# Antibody Fv variants against ribonuclease P protein component 4

The target is ribonuclease P protein component 4 from Candidatus Thorarchaeota.

Target sequence: MSKRSHPRVKAKRLAEVRVEILWEQAKKAIKSGRPEIARQQMFSARKIAQRTRTKLPQHINRRVCRSCGSILVPGDNCRVRVRHNRSKHLAVTCLNCGRVKRYDINK

Starting Fv: VH: QITLKESGPTLVKPTQTLTLTCTFSGFSIEEDEAGISWIRQPPGKALEWLALIDDDDYTKNNPSLKSRLTVTKDTSKNQVVLTMTNMDPVDTATYYCARLDGDANLDYWGQGTLVTVSS VL: DIQMTQSPSSLSTSVGDRVTITCRASQGIWNALAWYQQKPGKAPKLLIYEASSLYSGVASRFSGSGSGTDFTFTISSLQPEDVATYFCQQSFQMPYTFGQGTKLEIK

Predicted starting complex, target first:
Amino acid sequence: MSKRSHPRVKAKRLAEVRVEILWEQAKKAIKSGRPEIARQQMFSARKIAQRTRTKLPQHINRRVCRSCGSILVPGDNCRVRVRHNRSKHLAVTCLNCGRVKRYDINK
Amino acid sequence: QITLKESGPTLVKPTQTLTLTCTFSGFSIEEDEAGISWIRQPPGKALEWLALIDDDDYTKNNPSLKSRLTVTKDTSKNQVVLTMTNMDPVDTATYYCARLDGDANLDYWGQGTLVTVSS
Amino acid sequence: DIQMTQSPSSLSTSVGDRVTITCRASQGIWNALAWYQQKPGKAPKLLIYEASSLYSGVASRFSGSGSGTDFTFTISSLQPEDVATYFCQQSFQMPYTFGQGTKLEIK
Repeated sequence: MSKRSHPRVKAKRLAEVRVEILWEQAKKAIKSGRPEIARQQMFSARKIAQRTRTKLPQHINRRVCRSCGSILVPGDNCRVRVRHNRSKHLAVTCLNCGRVKRYDINK
Repeated sequence: QITLKESGPTLVKPTQTLTLTCTFSGFSIEEDEAGISWIRQPPGKALEWLALIDDDDYTKNNPSLKSRLTVTKDTSKNQVVLTMTNMDPVDTATYYCARLDGDANLDYWGQGTLVTVSS
Repeated sequence: DIQMTQSPSSLSTSVGDRVTITCRASQGIWNALAWYQQKPGKAPKLLIYEASSLYSGVASRFSGSGSGTDFTFTISSLQPEDVATYFCQQSFQMPYTFGQGTKLEIK
């Protein structure tokens, strides 16, 4: 029998809803020029994910530095490059903490 | 067998400009998408991060020293150069270069070079 | 800038003892915390990254834990070759900053 009970499933669904709300608030904060508030929203989302043992959805996870929580805005606080070194990939560098995230490109 | 080695003068007079070269081997800034950081340690004191340069020529200086520091690289020679202007006796320290990996870890360090600033 | 404060500043113990060193960040840094060993006259050596991950080739008696602002470094059974200064470093944002160090000696 699965360890998953009805309360645990409800907690994960609630966490997903709360994370999406925080993400929308963070995007709004970025548009209004308040990146420090956006980071606070993303710290809250990460805490919720940790507490419920879930991962941030990929559409959020790709836009947020996993080290410092910065919402990555190409040309502003992050650098995006296509590289062909060993394989074709996208290299995304957070200019706040220096962390690099690499994504394979299927073409 | 990743290695880094600092070279340059060990004695500098106040107001002079210090130029240090980091020569590294066993990795490629371009292929490994790595950075090089400069760090110093005054005798008996805490380490202080100075500056970074990466494979895309992006540089970042410690704000406390930013106008005094310039970092450049020559990837064909596997070298990074730190220039620090207007040296003062308080800048006496061991200077290190270190590799910055993609997870923001300073994972390989040079042996360091002591630079003494005195008259 | 993020201030890193270590405790204790020095420590003298016996071979085989368990050693615990703490590091506190002036603000939350999630798990962006590394531990280094520096022997006299030598360059620092990375031991632990991301608060708890053991760097390749490092002895398993070394470990780290913590998140947020409070971090702990542990040597499970002190060996003679572990005499060194140990310090933490945050990689949450540039400029990276280091703790002042803990000098470890054997009685």

All structures and binding effects here are computed, and none has been measured. Numbering is sequential along each chain. Binder residues carry HC (heavy chain) or LC (light chain); unprefixed residues belong to the target.

The starting design sits on an arginine-rich surface. HC Asp54, HC Asp55 and HC Asp56 in CDR-H2 form salt bridges with the strand residues Arg79, Arg81 and Arg83, while HC Glu33 in CDR-H1 pairs with Arg102. CDR-H3 meets Arg99 and Val100. LC Trp30 in CDR-L1 lies against the helix bearing Phe43 and Arg46, and CDR-L3 reaches the loop around Asn96. This is the first reference, the running best on which replacements are made and judged.

## 1. HC E30I/D54Q/D103Y and LC W30S

In the reference, HC Glu30 grazes Asn85, HC Asp54 pairs with Arg79, HC Asp103 pairs with Arg99, and LC Trp30 covers Phe43, Arg46, Lys47 and Gln50. The calculation rates the design about level, so the reference stays.

Both salt bridges and the tryptophan packing disappear. HC Tyr103 makes a backbone hydrogen bond with Arg99 and HC Asp55 picks up Arg81, which may partly compensate.

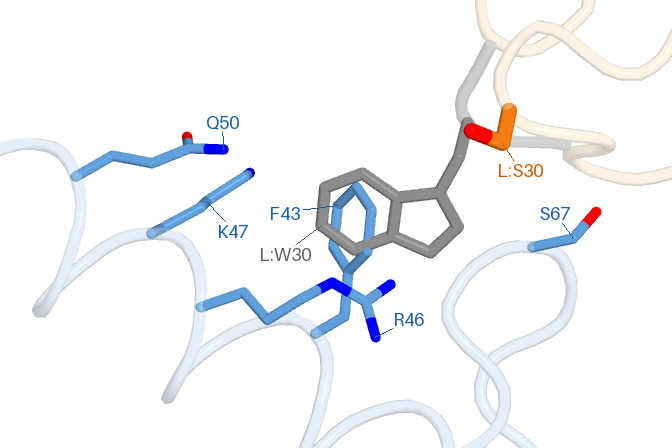
LC W30S near Phe43, Arg46 and Ser67, with the old side chain gray, the new one orange and target residues blue. Here and below, any dashes link polar atoms that lie close in one sampled model; only those that persist from model to model count as bonds in the text.

## 2. HC D56N and LC N31Y/S91R/Q93E

HC Asp56 bridges Arg79 and Arg81. LC Asn31 has no stable contact, LC Ser91 brushes Ser67, and LC Gln93 brushes Arg39. The calculation favors this design, which becomes the reference.

LC Tyr31 rests against Phe43, Arg46 and Gln50, hydrogen bonding to the last. LC Glu93 pairs with Arg39, LC Arg91 bonds to Ser67 despite the nearby positive Arg99, and HC Asn56 makes a backbone hydrogen bond with Arg79. Added helix coverage plausibly outweighs the lost salt bridges, though no replacement is isolated.

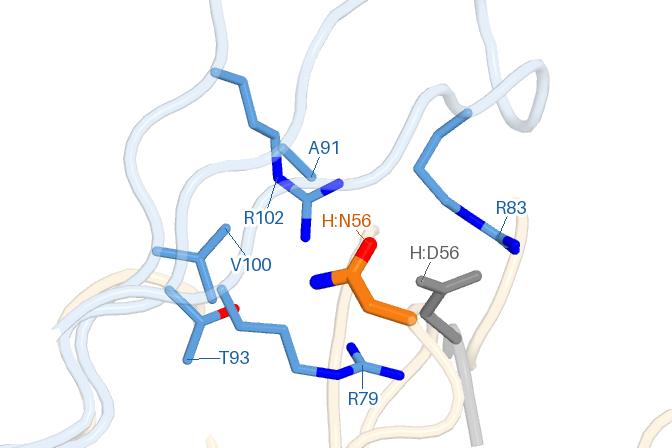
HC D56N near Arg79 and Arg83, with the old binder superposed on the new pose.

## 3. HC N105L and LC R91F

HC Asn105 in CDR-H3 has no lasting target contact, while LC Arg91 hydrogen bonds to Ser67. This pair is strongly disfavored.

No reliable pose emerges. Phenylalanine cannot supply a side-chain hydrogen bond, but a disturbed CDR-H3 is also possible.

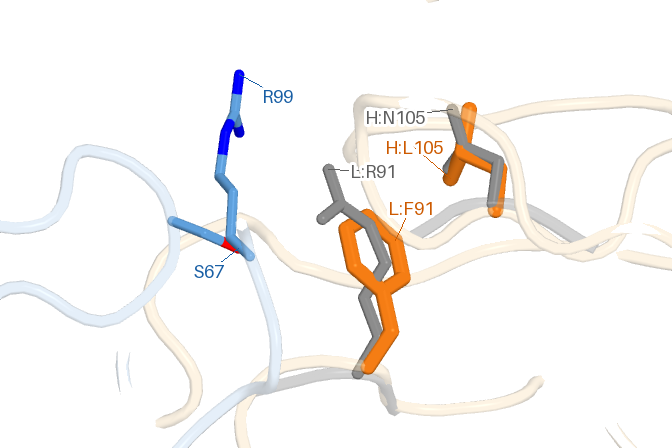
LC R91F and HC N105L near Ser67 and Arg99, with the variant superposed on the earlier pose.

## 4. HC D57Y and LC Y31Q

HC Asp57 only skims Arg79 and Arg83, whereas LC Tyr31 lies on the helix. The design is disfavored by the calculation.

HC Tyr57 finds no steady partner, and LC Gln31 keeps only a glancing contact with Arg46. Lost aromatic packing is the likeliest cost.

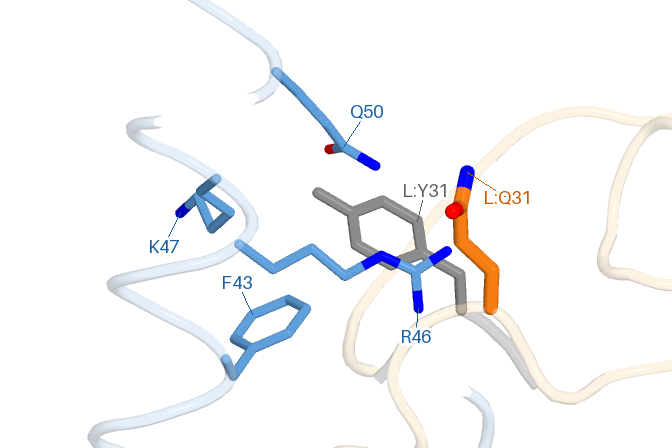
LC Y31Q beside Phe43, Arg46, Lys47 and Gln50.

## 5. HC D54L/Y58T and LC R91S/F92R

HC Asp54 grazes Thr93 and Val100, and HC Tyr58 leans on Arg79, Thr93 and Leu95. LC Arg91 bonds to Ser67, while LC Phe92 contacts Arg39, Cys68 and Asn96. The calculation heavily disfavors the combination.

The binder cannot be placed with confidence. Removing two rings and introducing a positive charge near Arg39 may both contribute.

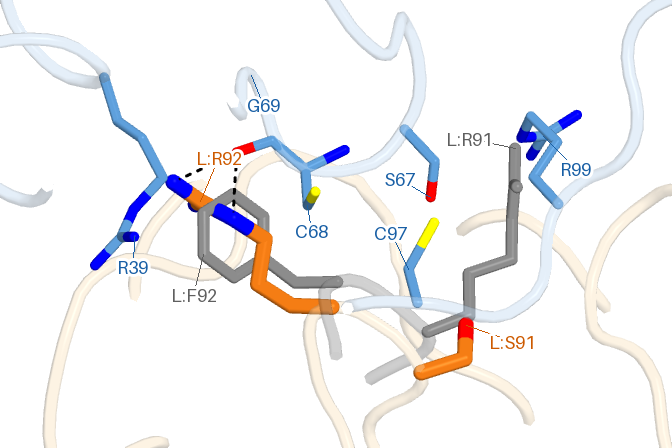
LC R91S/F92R near Arg39, Ser67, Cys68 and Arg99.

## 6. HC N56H and LC F92L

HC Asn56 touches Arg79 and Arg83, and LC Phe92 sits against Arg39 and Cys68. These replacements are strongly disfavored.

The pose is too uncertain to read. Leucine may substitute poorly for a flat ring, or histidine may fit badly among the arginines.

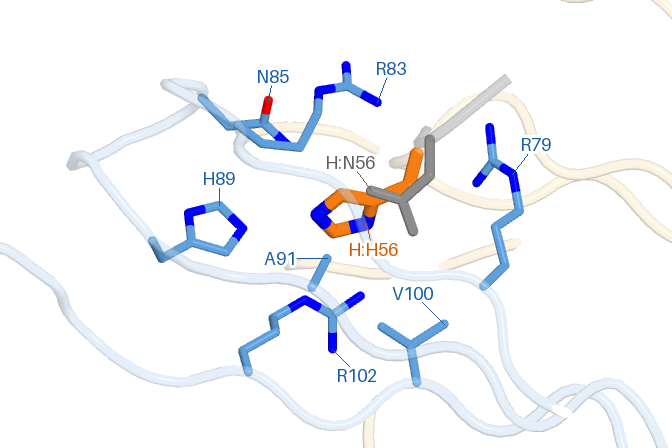
HC N56H with Arg79, Arg83 and His89.

## 7. HC E33Y/D54P

HC Glu33 contacts Arg86 and forms a salt bridge with Arg102; HC Asp54 hardly reaches Thr93 and Val100. The calculation strongly favors the pair, and both replacements enter the reference.

HC Tyr33 nestles among Arg81, Arg83, Ala91, Val100 and Arg102 and hydrogen bonds to His89. A ring probably suits this patch because arginines offer broad packing surfaces beside the small nonpolar residues. HC Pro54 makes no stable contact but could help by shaping CDR-H2.

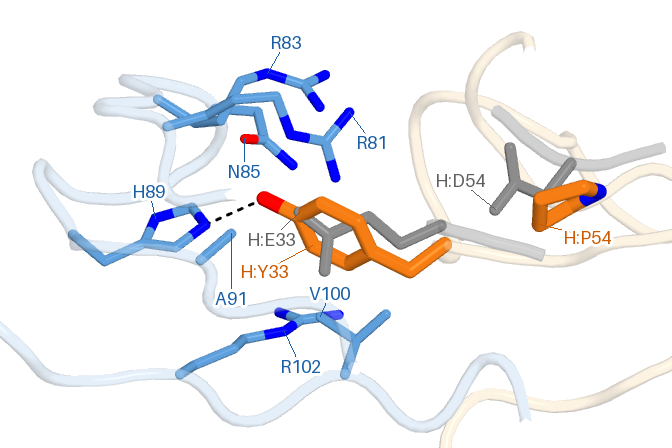
HC E33Y/D54P near Arg81, His89, Val100 and Arg102, with the old binder superposed on the new pose.

## 8. HC G102L and LC Y31R

HC Gly102 bonds backbone to backbone with Val100, and LC Tyr31 covers Phe43, Arg46 and Gln50. The design is disfavored by a wide margin.

There is no dependable pose. Leucine could crowd the backbone pairing, and arginine could be repelled by Arg46 and Lys47.

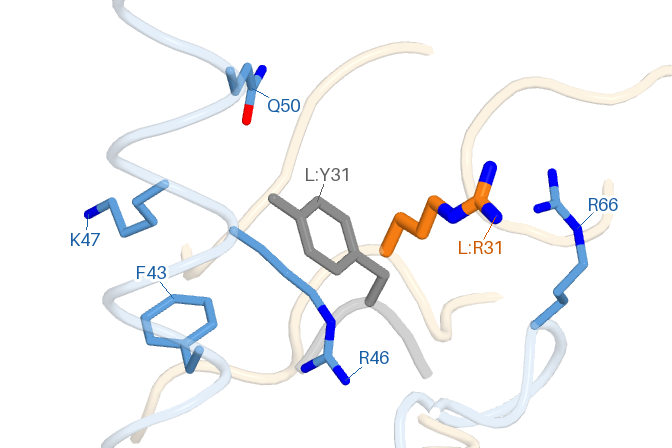
LC Y31R with Phe43, Arg46, Lys47 and Gln50.

## 9. HC N56D/D103N and LC Y96N

HC Asn56 rests on Arg79, HC Asp103 pairs with Arg99, and LC Tyr96 bonds to the backbone of target Asn96. Favored by the calculation, this design becomes the reference.

HC Asp56, the starting residue, restores a salt bridge with Arg79. HC Asn103 loses its Arg99 bridge but retains a backbone hydrogen bond with Ser67, and LC Asn96 has no steady contact. The Arg79 pairing may help, although the contacts alone do not explain the net gain.

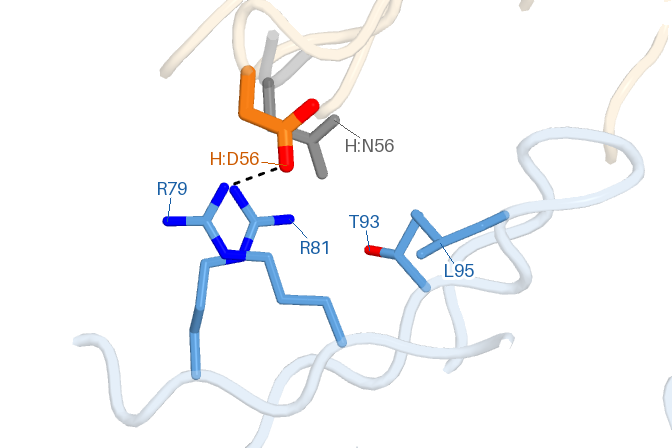
HC N56D beside Arg79 and Arg81.

## 10. HC Y33K and LC E50I/F92D/E93S

HC Tyr33 occupies the strand patch, and LC Glu50 in CDR-L2 bridges Arg66 and Arg99. LC Phe92 lies on Arg39, while LC Glu93 skims Asn96. The calculation strongly disfavors the set.

No convincing pose results. Losing two rings and a doubly paired carboxylate probably removes too much of the interface.

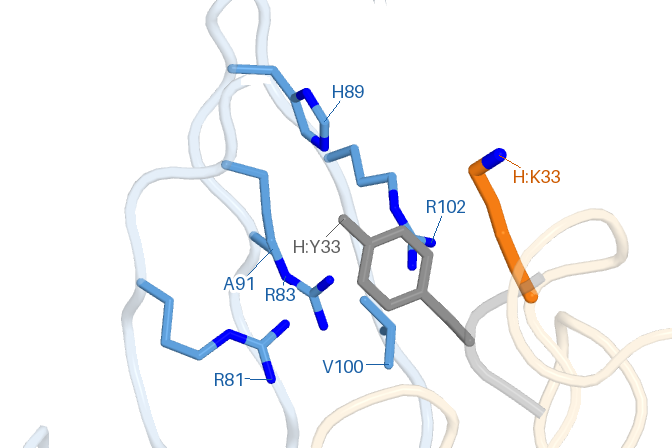
HC Y33K with Arg81, Arg83, His89 and Arg102.

## 11. HC Y33E/N105I and LC Y31D

HC Tyr33 covers the strands and LC Tyr31 the helix; HC Asn105 has no regular partner. This design is heavily disfavored.

HC Glu33 pairs with Arg102 and still bonds to His89, LC Asp31 pairs with Arg46, and HC Ile105 remains unengaged. Packing shrinks at both tyrosine sites, suggesting that complementary charge cannot replace the rings.

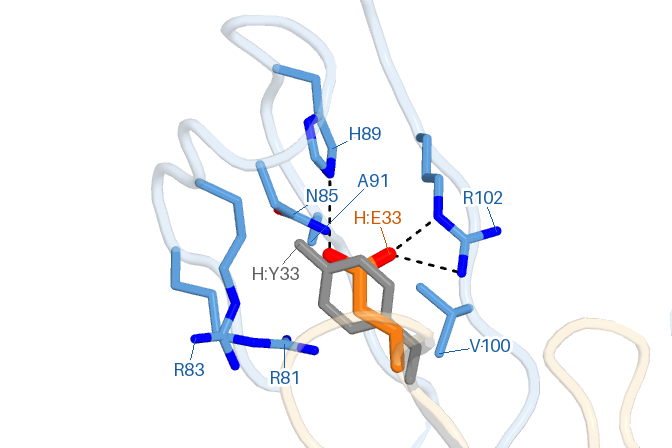
HC Y33E near His89, Val100 and Arg102.

## 12. HC A104L and LC W30N

HC Ala104 fits against Cys97 and Arg99. LC Trp30 now contacts Met42, Phe43, Arg46, Val64, Cys68 and Gly69 and bonds to the Arg66 backbone. The calculation disfavors the pair sharply.

Placement is unreliable. Leucine may be too large, or asparagine too small. Design 1 tolerates losing the tryptophan, so any dependence on it would likely reflect its newer seat between helix and loop.

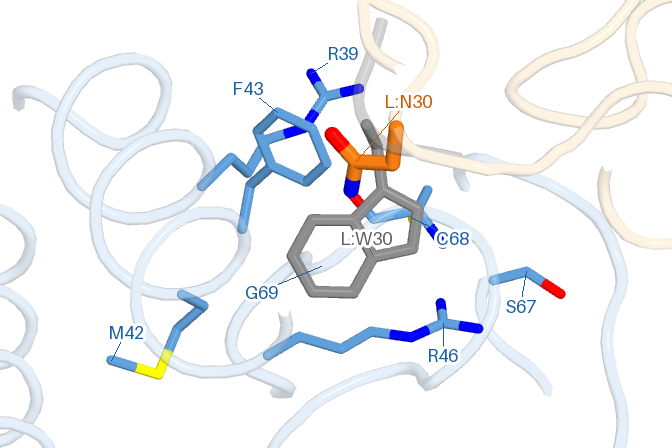
LC W30N with Met42, Phe43, Arg46 and Cys68.

## 13. HC Y33R and LC A32D

HC Tyr33 sits among three arginines, and LC Ala32 lightly touches Ser67 and Cys68. The replacements are strongly disfavored.

Without a trustworthy pose, charge repulsion at HC Arg33 and a poorly accommodated carboxylate at LC Asp32 remain conjectures.

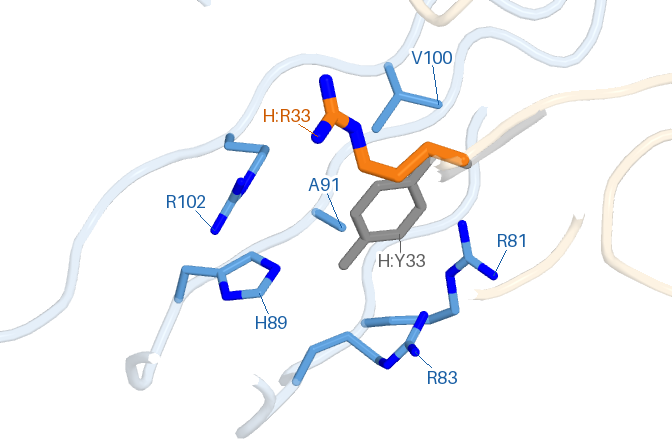
HC Y33R near Arg81, Arg83 and Arg102, with the variant superposed on the earlier pose.

## 14. HC L52R/N103E

HC Leu52 grazes Cys97, and HC Asn103 has a backbone hydrogen bond with Ser67. The calculation shows no clear preference, leaving the reference unchanged.

HC Arg52 bonds to the backbones of Leu95 and Asn96. HC Glu103 gains a salt bridge with Arg99 as LC Glu50 loses its own, so that exchange may cancel out.

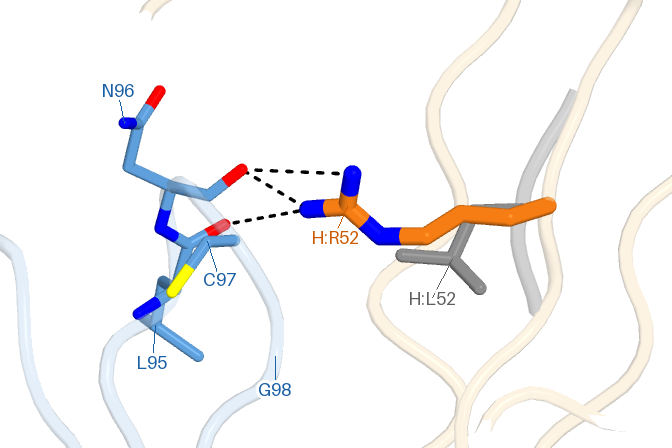
HC L52R beside Leu95, Asn96 and Cys97.

## 15. HC E30P/G102S/A104S

HC Glu30 brushes Arg83, HC Gly102 pairs with the Val100 backbone, and HC Ala104 meets Cys97 and Arg99. The calculation strongly disfavors this design.

HC Pro30 gains a backbone hydrogen bond with Asn85, but both serines make only marginal contact. The Val100 bond disappears, and HC Tyr33 loses its bond to His89. Even small additions to CDR-H3 may prevent a close approach.

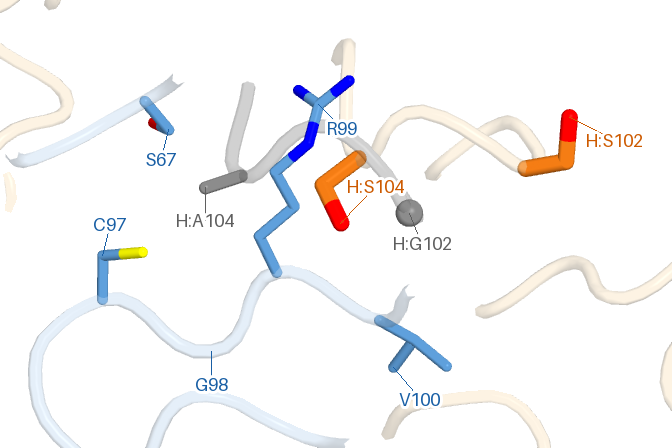
HC G102S/A104S near Cys97, Arg99 and Val100.

## 16. HC Y33M and LC A32K

HC Tyr33 combines strand packing with its His89 bond, while LC Ala32 just reaches Ser67 and Cys68. The pair is disfavored by a large margin.

The pose is unresolved. Methionine lacks both ring and hydroxyl, and lysine adds bulk and charge near a basic surface; either could be responsible.

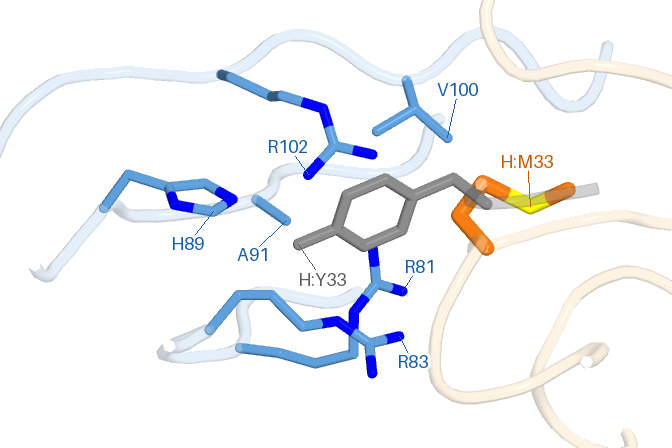
HC Y33M with His89, Ala91 and Val100.

## The final reference

Design 9 is the overall best, strongly favored over the start and with a confidently predicted interface. It carries HC E33Y/D54P/D103N and LC N31Y/S91R/Q93E/Y96N.

Final Fv: VH: QITLKESGPTLVKPTQTLTLTCTFSGFSIEEDYAGISWIRQPPGKALEWLALIPDDDYTKNNPSLKSRLTVTKDTSKNQVVLTMTNMDPVDTATYYCARLDGNANLDYWGQGTLVTVSS VL: DIQMTQSPSSLSTSVGDRVTITCRASQGIWYALAWYQQKPGKAPKLLIYEASSLYSGVASRFSGSGSGTDFTFTISSLQPEDVATYFCQQRFEMPNTFGQGTKLEIK

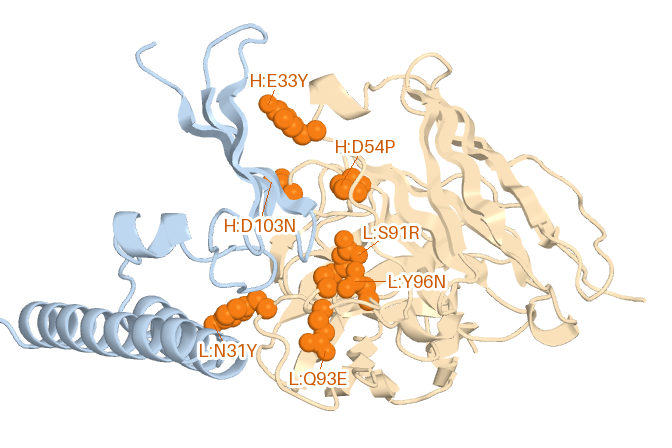
The final complex, with the target pale blue, the binder pale orange and side chains differing from the start as orange spheres.

## What this target wants from a binder

The predictions favor aromatic packing supported by well-placed acids, although grouped replacements make each position's role an inference. HC Tyr33 covers the strands around His89, LC Trp30 and LC Tyr31 cover the Phe43 helix, and LC Phe92 meets Arg39. Around them, HC Asp55 pairs with Arg81, HC Asp56 with Arg79, and LC Glu50 with Arg66 and Arg99. Small residues, HC Gly102 and HC Ala104, appear to let CDR-H3 pair with the Val100 backbone, whereas HC position 103 is more permissive.

The predictions argue against trading those rings for charged or smaller side chains in the final interface, even acids that form salt bridges. They also disfavor designs that enlarge HC positions 102 and 104 or put a charge at LC position 32.